# Editing a minibinder against a Catenulispora DUF3558 protein

The target is a DUF3558 family protein from Catenulispora.

Target sequence: MRSKHIAMLAIATFLGATACSESGTVKSASPASAGVSSQESIADSAASSSSPAADPSPVVLDPCALVTKDEAQKVVGTPLDDAVKAGEESDSPSCTYTGPTSGPTAQVEVHVGPGAEKYYHLQRDGLQHVLQSAPGIGDEAWTDKDDLTIFVRKGDAWFAIHVVILDDSDKYIPRLRDAAKVAVARA

Starting minibinder: MDIEERAREEAREVLEYFKEQGLIDDFDEEVRRHLKALLTFQFVRYFRDLDELDDEDDREVLEAELAQSLKSAAKKAGLEDFSFEEFLEWIENQ

All structures and outcomes here are computed rather than measured, so real binding may differ.

1. The first mutant changes binder glutamate 56 to histidine, in helix 3, where the glutamate has no stable contact with the target. It is a poorer predicted binder than the starting sequence, which remains the working design. The complex cannot be placed reliably, and no known contact explains why.

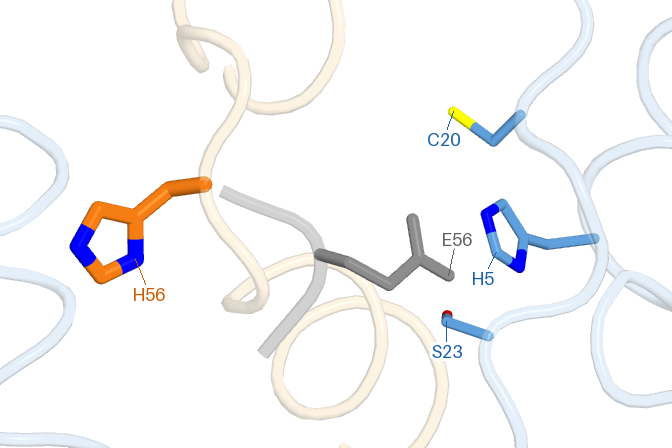
Glutamate 56 to histidine, overlaid on the earlier pose near target His5, Cys20 and Ser23, with the old side chain gray, the new one orange and target residues blue. In every panel, a dashed line is a polar contact in that particular model; only those that persist from model to model count as bonds in the text.

2. Valine 31 to glutamate, in helix 2, is paired with glutamate 63 to leucine, in helix 3. Val31 rests against target Thr101, while Glu63 has no regular partner. Computed binding goes down sharply, and the pose becomes uncertain. A charge may suit the Thr101 contact poorly, but either edit could be responsible.

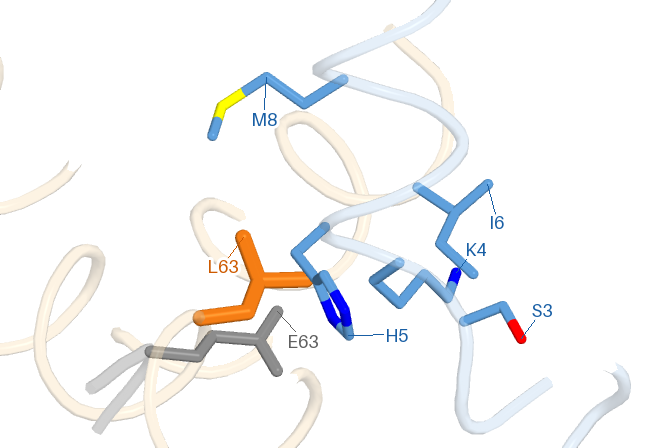
Glutamate 63 to leucine, overlaid on the earlier pose near target Ser3, His5 and Ile6.

3. Next is arginine 48 to histidine. This helix 2 arginine forms a salt bridge with target Asp147. The mutant ranks lower and has no dependable pose. Histidine, shorter and mostly neutral, probably cannot keep the bridge, which may matter in this version of the interface.

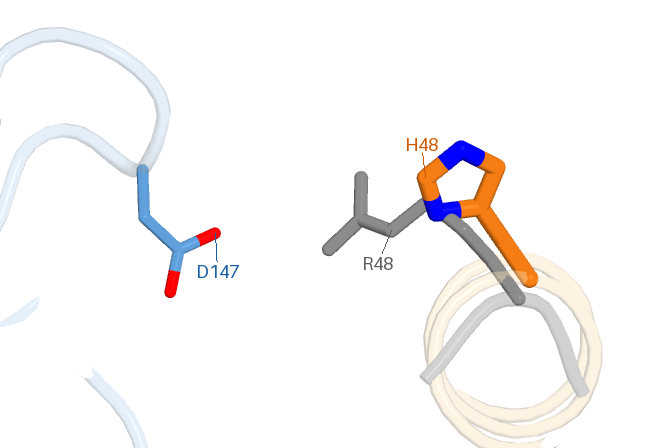
Arginine 48 to histidine, with target Asp147.

4. Histidine 34 to glutamine replaces a helix 2 ring that hydrogen bonds to the backbone of target Gly99 and lies against Thr101. Predicted binding is much weaker, with no trustworthy pose. Glutamine can also hydrogen bond, so the ring's shape and rigidity may be what this target loop needs.

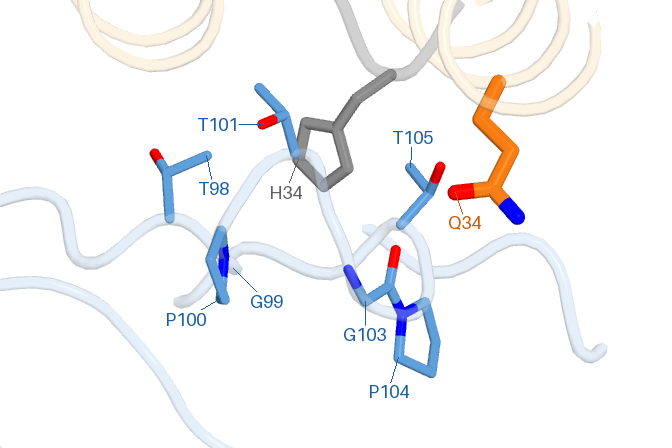
Histidine 34 to glutamine, beside target Gly99, Pro100 and Thr101.

5. Glutamine 42 to histidine alters a helix 2 residue that hydrogen bonds to target Glu109. Computed binding goes up greatly, and this mutant becomes the working design. His42 bonds to target Gln107 instead, the pose shifts, and binder Arg45 stops packing against target His162. The less flexible ring may hold a polar group in a better position over the target's strands.

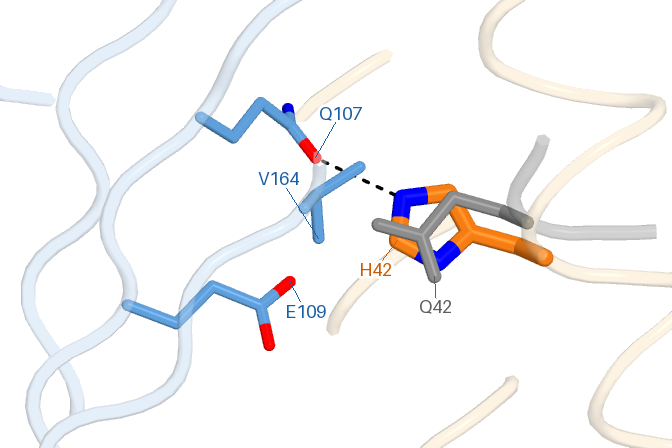
Glutamine 42 to histidine, with target Gln107, Glu109 and Val164.

6. In helix 2, tyrosine 46 to leucine removes a ring that only grazes target Ala10. The edit is predicted to diminish binding. Leu46 brushes target Leu9, and the binder repositions, gaining some packing elsewhere but losing the hydrogen bond from its Lys75 to the backbone of target Lys85. Tyrosine may help indirectly, by supporting the binder's orientation.

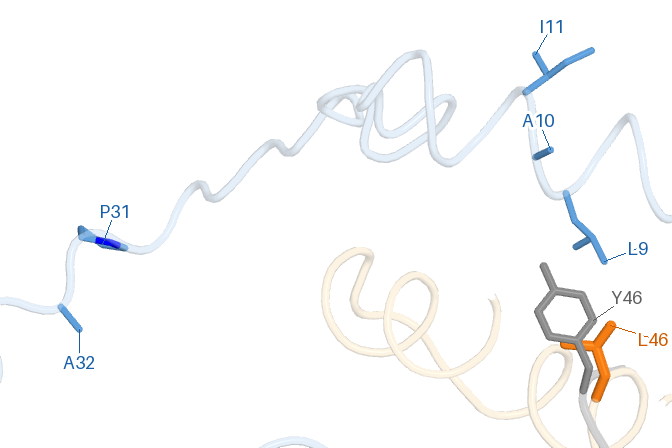
Tyrosine 46 to leucine, near target Leu9, Ala10 and Ile11.

7. This mutant combines glutamate 52 to aspartate with leucine 53 to alanine. Glu52 just reaches target Leu127, while Leu53, in the loop after helix 2, nestles against target Leu122, Gly126 and Leu127. It ranks far lower and yields no reliable pose. Lost hydrophobic packing at 53 is a plausible cause, though the edits are not tested separately.

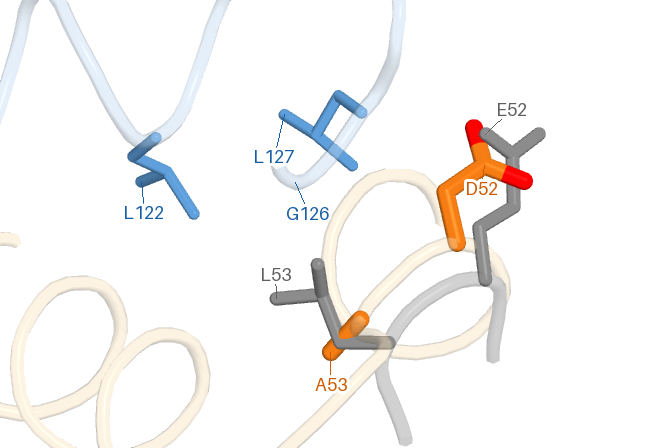
Glutamate 52 to aspartate and leucine 53 to alanine, overlaid on the earlier pose by target Leu122, Gly126 and Leu127.

8. Arginine 6 to serine shortens a helix 1 side chain with no lasting target contact. The result is a much poorer predicted binder. The pose moves and serine finds no partner either, so the contacts leave the drop unexplained.

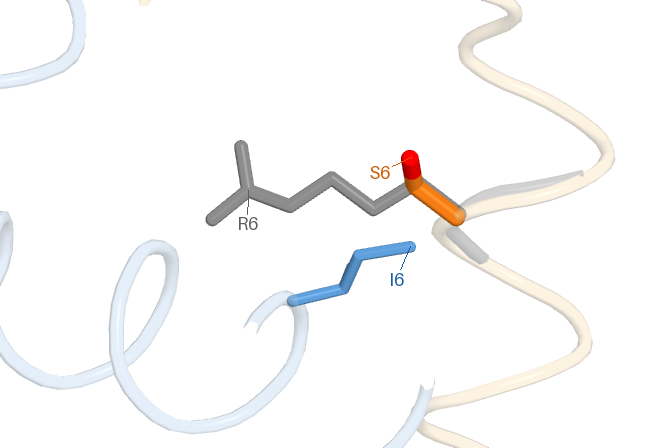
Arginine 6 to serine near target Ile6, with the old binder overlaid on the new pose.

9. Glutamate 10 to arginine, in helix 1, comes with glutamate 60 to tyrosine, in helix 3. Neither glutamate consistently touches the target. Predicted binding is far weaker, and no clear pose emerges. Disturbed charge interactions within the binder are one possibility, but the contacts offer no explanation.

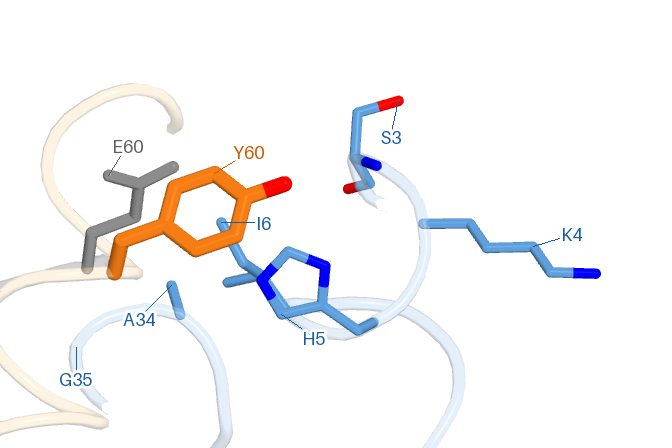
Glutamate 60 to tyrosine, overlaid on the earlier pose near target Ser3, Lys4 and Ile6.

10. In helix 4, leucine 88 to tyrosine enlarges a residue with no steady partner on the target. Computed binding is essentially unchanged, and the working design keeps leucine. In a shifted pose, Tyr88 lies against target Ile6 and Ala7, a contact that apparently adds little.

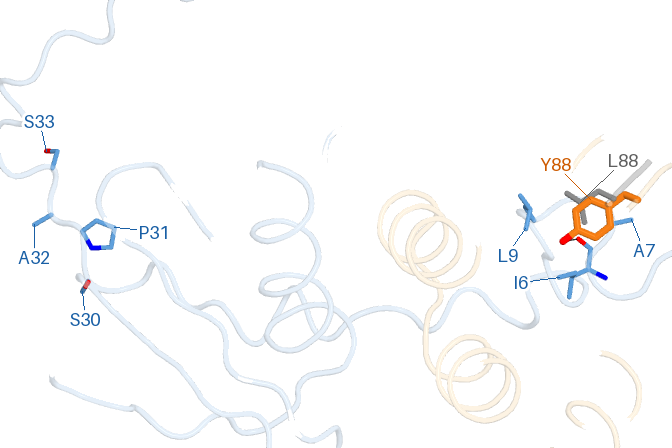
Leucine 88 to tyrosine, with target Ile6, Ala7 and Leu9.

11. Phenylalanine 84 to leucine also falls in helix 4, at a residue without stable target contact. The mutant ranks about level and is not kept. The binder moves so that Leu84 skims target Met8 and its Leu88 packs there too. Again, contact with the target's N-terminal helix seems to count for little.

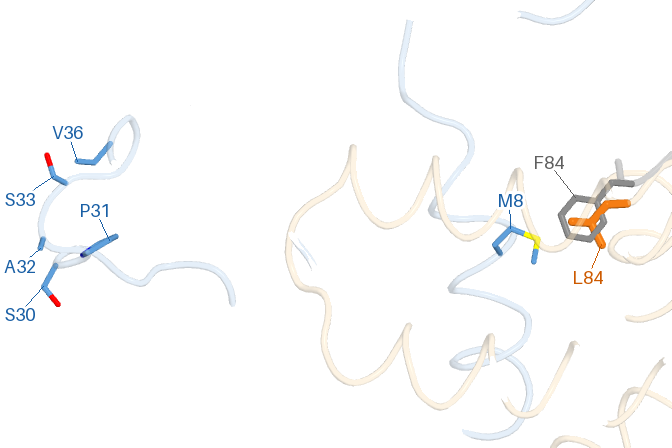
Phenylalanine 84 to leucine, near target Met8, Pro31 and Ala32.

12. Lysine 76 to tyrosine replaces a helix 3 residue that forms a salt bridge with target Asp81 and leans on Thr98. The edit is predicted to boost binding greatly and joins His42 in the working design. Tyr76 hydrogen bonds to Asp81 and packs against both residues. As the pose adjusts, binder Gln68 packs on target Ala86 and Ser94, binder Ser72 bonds to target Thr96, and binder Arg45 loses its bond to target His162. The ring probably adds close contact while its hydroxyl keeps the aspartate paired.

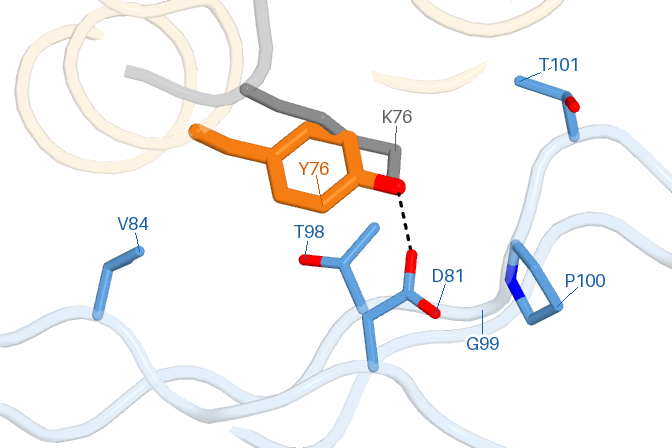
Lysine 76 to tyrosine, with target Asp81, Thr98 and Gly99.

13. Isoleucine 91 to leucine reshapes a helix 4 side chain that has no persistent target contact. Predicted binding stays about the same, so isoleucine is retained. The pose shifts and Leu91 only brushes target His5, consistent with a mild swap at the margin of the interface.

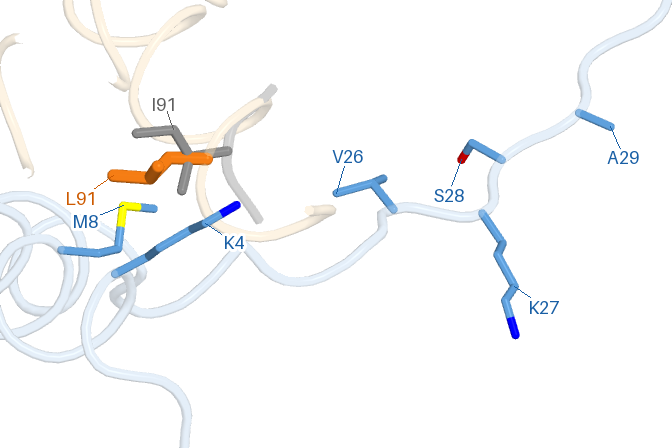
Isoleucine 91 to leucine, near target Lys4, Met8 and Val26.

14. Glutamate 9 to isoleucine and glutamate 13 to proline both sit in helix 1, where neither original residue holds the target. Computed binding goes down. The replacements make no steady contact, and in the altered pose binder Ser69 loses its hydrogen bond to target Glu109. Proline may distort the helix, but its effect cannot be separated from the isoleucine's.

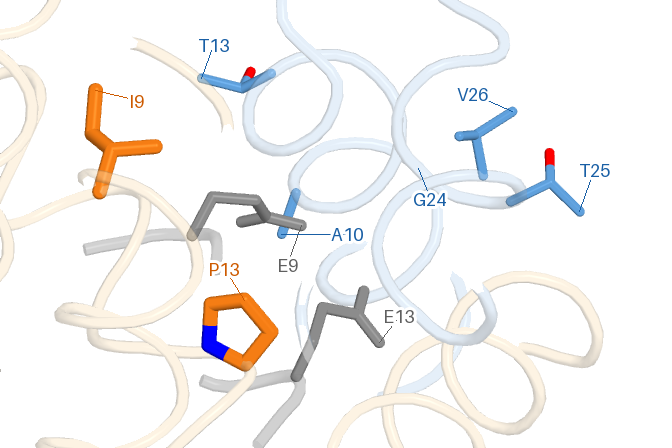
Glutamate 9 to isoleucine and glutamate 13 to proline, near target Ala10, Thr13 and Thr25.

15. Isoleucine 3 to lysine accompanies aspartate 49 to glutamine. Ile3, in helix 1, has no regular partner; Asp49, in helix 2, touches target Leu127 and sits near the like-charged target Asp147. The rank hardly changes, and neither edit is kept. Lys3 stays free and Gln49 still meets Leu127. The pose shifts, costing binder Arg45 its packing on target Tyr119 and binder Arg48 its bridge to Asp147. These losses may offset any relief of charge repulsion.

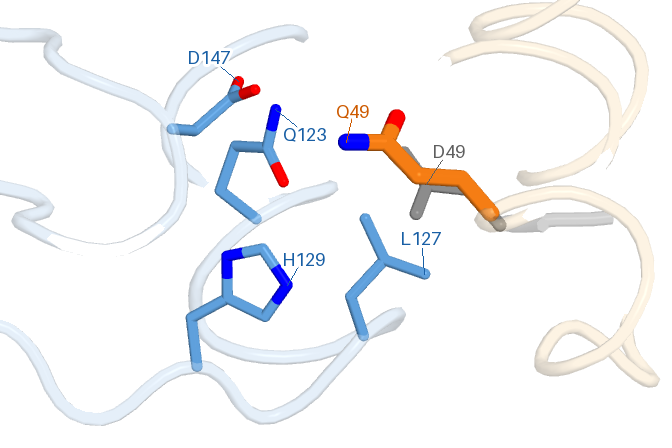
Aspartate 49 to glutamine, with target Leu127, His129 and Asp147.

16. Glutamate 13 to methionine is made together with leucine 38 to alanine. Glu13 has no stable target contact, whereas Leu38, in helix 2, covers target Thr98, Thr105 and Gln107. The mutant is a poorer predicted binder. Met13 finds no partner and Ala38 scarcely reaches Thr105 and Gln107, although a shift brings binder Ala37 onto Thr105 and restores Arg45's bond to target His162. Lost leucine packing is the likelier cause, but removing Glu13 could contribute.

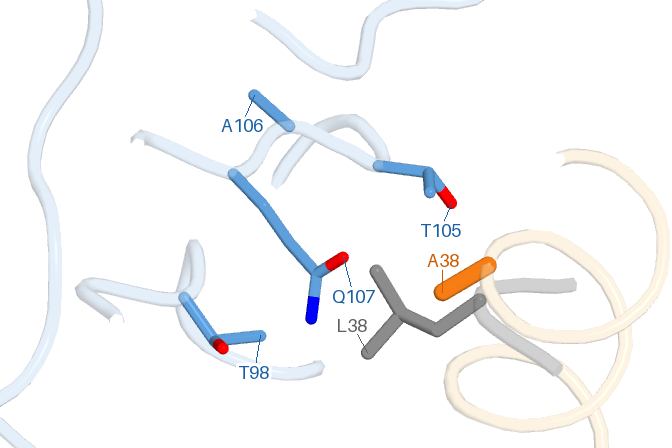
Leucine 38 to alanine, with target Thr98, Thr105 and Gln107.

17. Leucine 88 to threonine revisits a helix 4 residue that now lightly touches target Ile6 and Leu9. Computed binding holds roughly steady, and leucine stays. In the new pose Thr88 grazes target Ile11, and binder Ser72 loses its bond to target Thr96. With tyrosine also tolerated, position 88 seems indifferent to size.

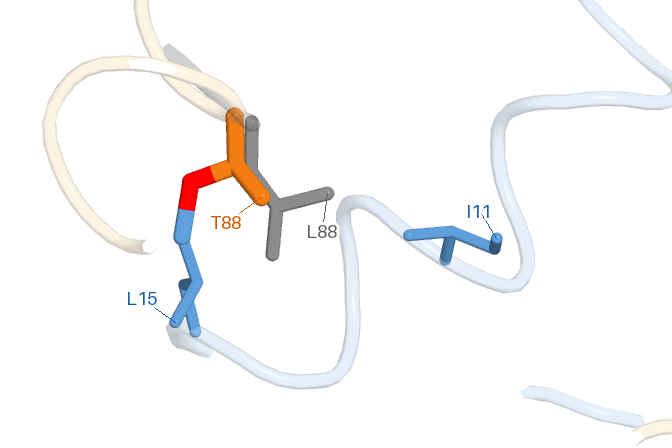
Leucine 88 to threonine near target Ile11 and Leu15, with the old binder overlaid on the new pose.

18. Arginine 32 to lysine is paired with aspartate 49 to tyrosine, both in helix 2. Arg32 has no steady partner, and Asp49 still lies against target Leu127, near Asp147. Predicted binding is stronger, and both edits enter the working design. Lys32 stays free, while Tyr49 packs against target Leu127, His129 and Asp147 and hydrogen bonds to the aspartate. With the accompanying shift, binder Glu52 settles onto Leu127, Glu30 leaves target Thr101, and Arg48 loses its salt bridge. The tyrosine's broader contact is the probable source of the gain, though it is never tested alone.

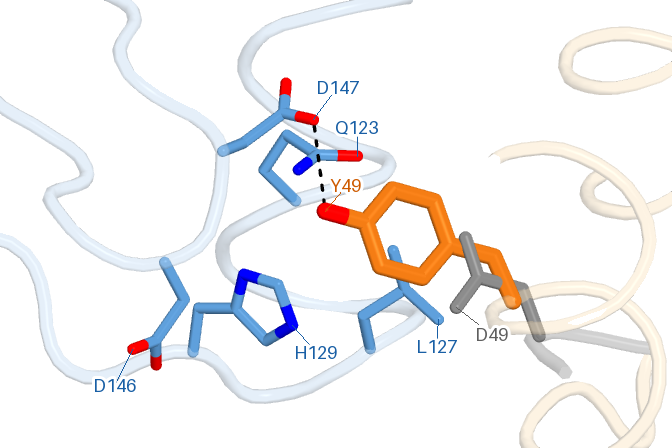
Aspartate 49 to tyrosine, with target Leu127, His129 and Asp147.

The best design overall carries glutamine 42 to histidine, lysine 76 to tyrosine, arginine 32 to lysine and aspartate 49 to tyrosine. It is a far better predicted binder than the start, and its interface is modelled with confidence.

Final sequence: MDIEERAREEAREVLEYFKEQGLIDDFDEEVKRHLKALLTFHFVRYFRYLDELDDEDDREVLEAELAQSLKSAAKYAGLEDFSFEEFLEWIENQ

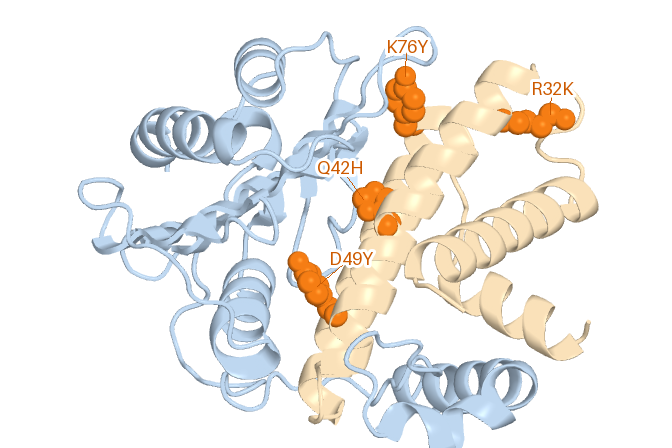
The final complex, with the target pale blue, the binder pale orange and side chains that differ from the start as orange spheres.

Against this target, the predictions favor an interface carried by binder helices 2 and 3, with rings that both pack and hydrogen bond. The clearest cases are His34 at the target's Gly99 loop, His42 at target Gln107 and Tyr76 at target Asp81. Tyr49 appears to serve target Asp147 similarly; with the salt bridge from binder Arg48 gone, binder Arg45 pairs with that aspartate.

Paired edits suggest keeping bulky hydrophobic side chains at 38, over target Thr98, Thr105 and Gln107, and at 53, against target Leu122 and Leu127. Binder Phe41 also packs on target Val164 to Leu166, and Gln68 and Ser69 supply hydrogen bonds, though none is tested. Positions 84, 88 and 91 tolerate the swaps tried, without predicted gain.

The predictions argue against glutamine at 34, leucine at 46 and, in the starting design, histidine at 48 or 56. They also discourage treating charged residues without steady contacts as free to change: every mutant that replaces binder Arg6, Glu10 or Glu13 ranks lower, and in the final model Arg6 and Glu10 rest against target Phe14.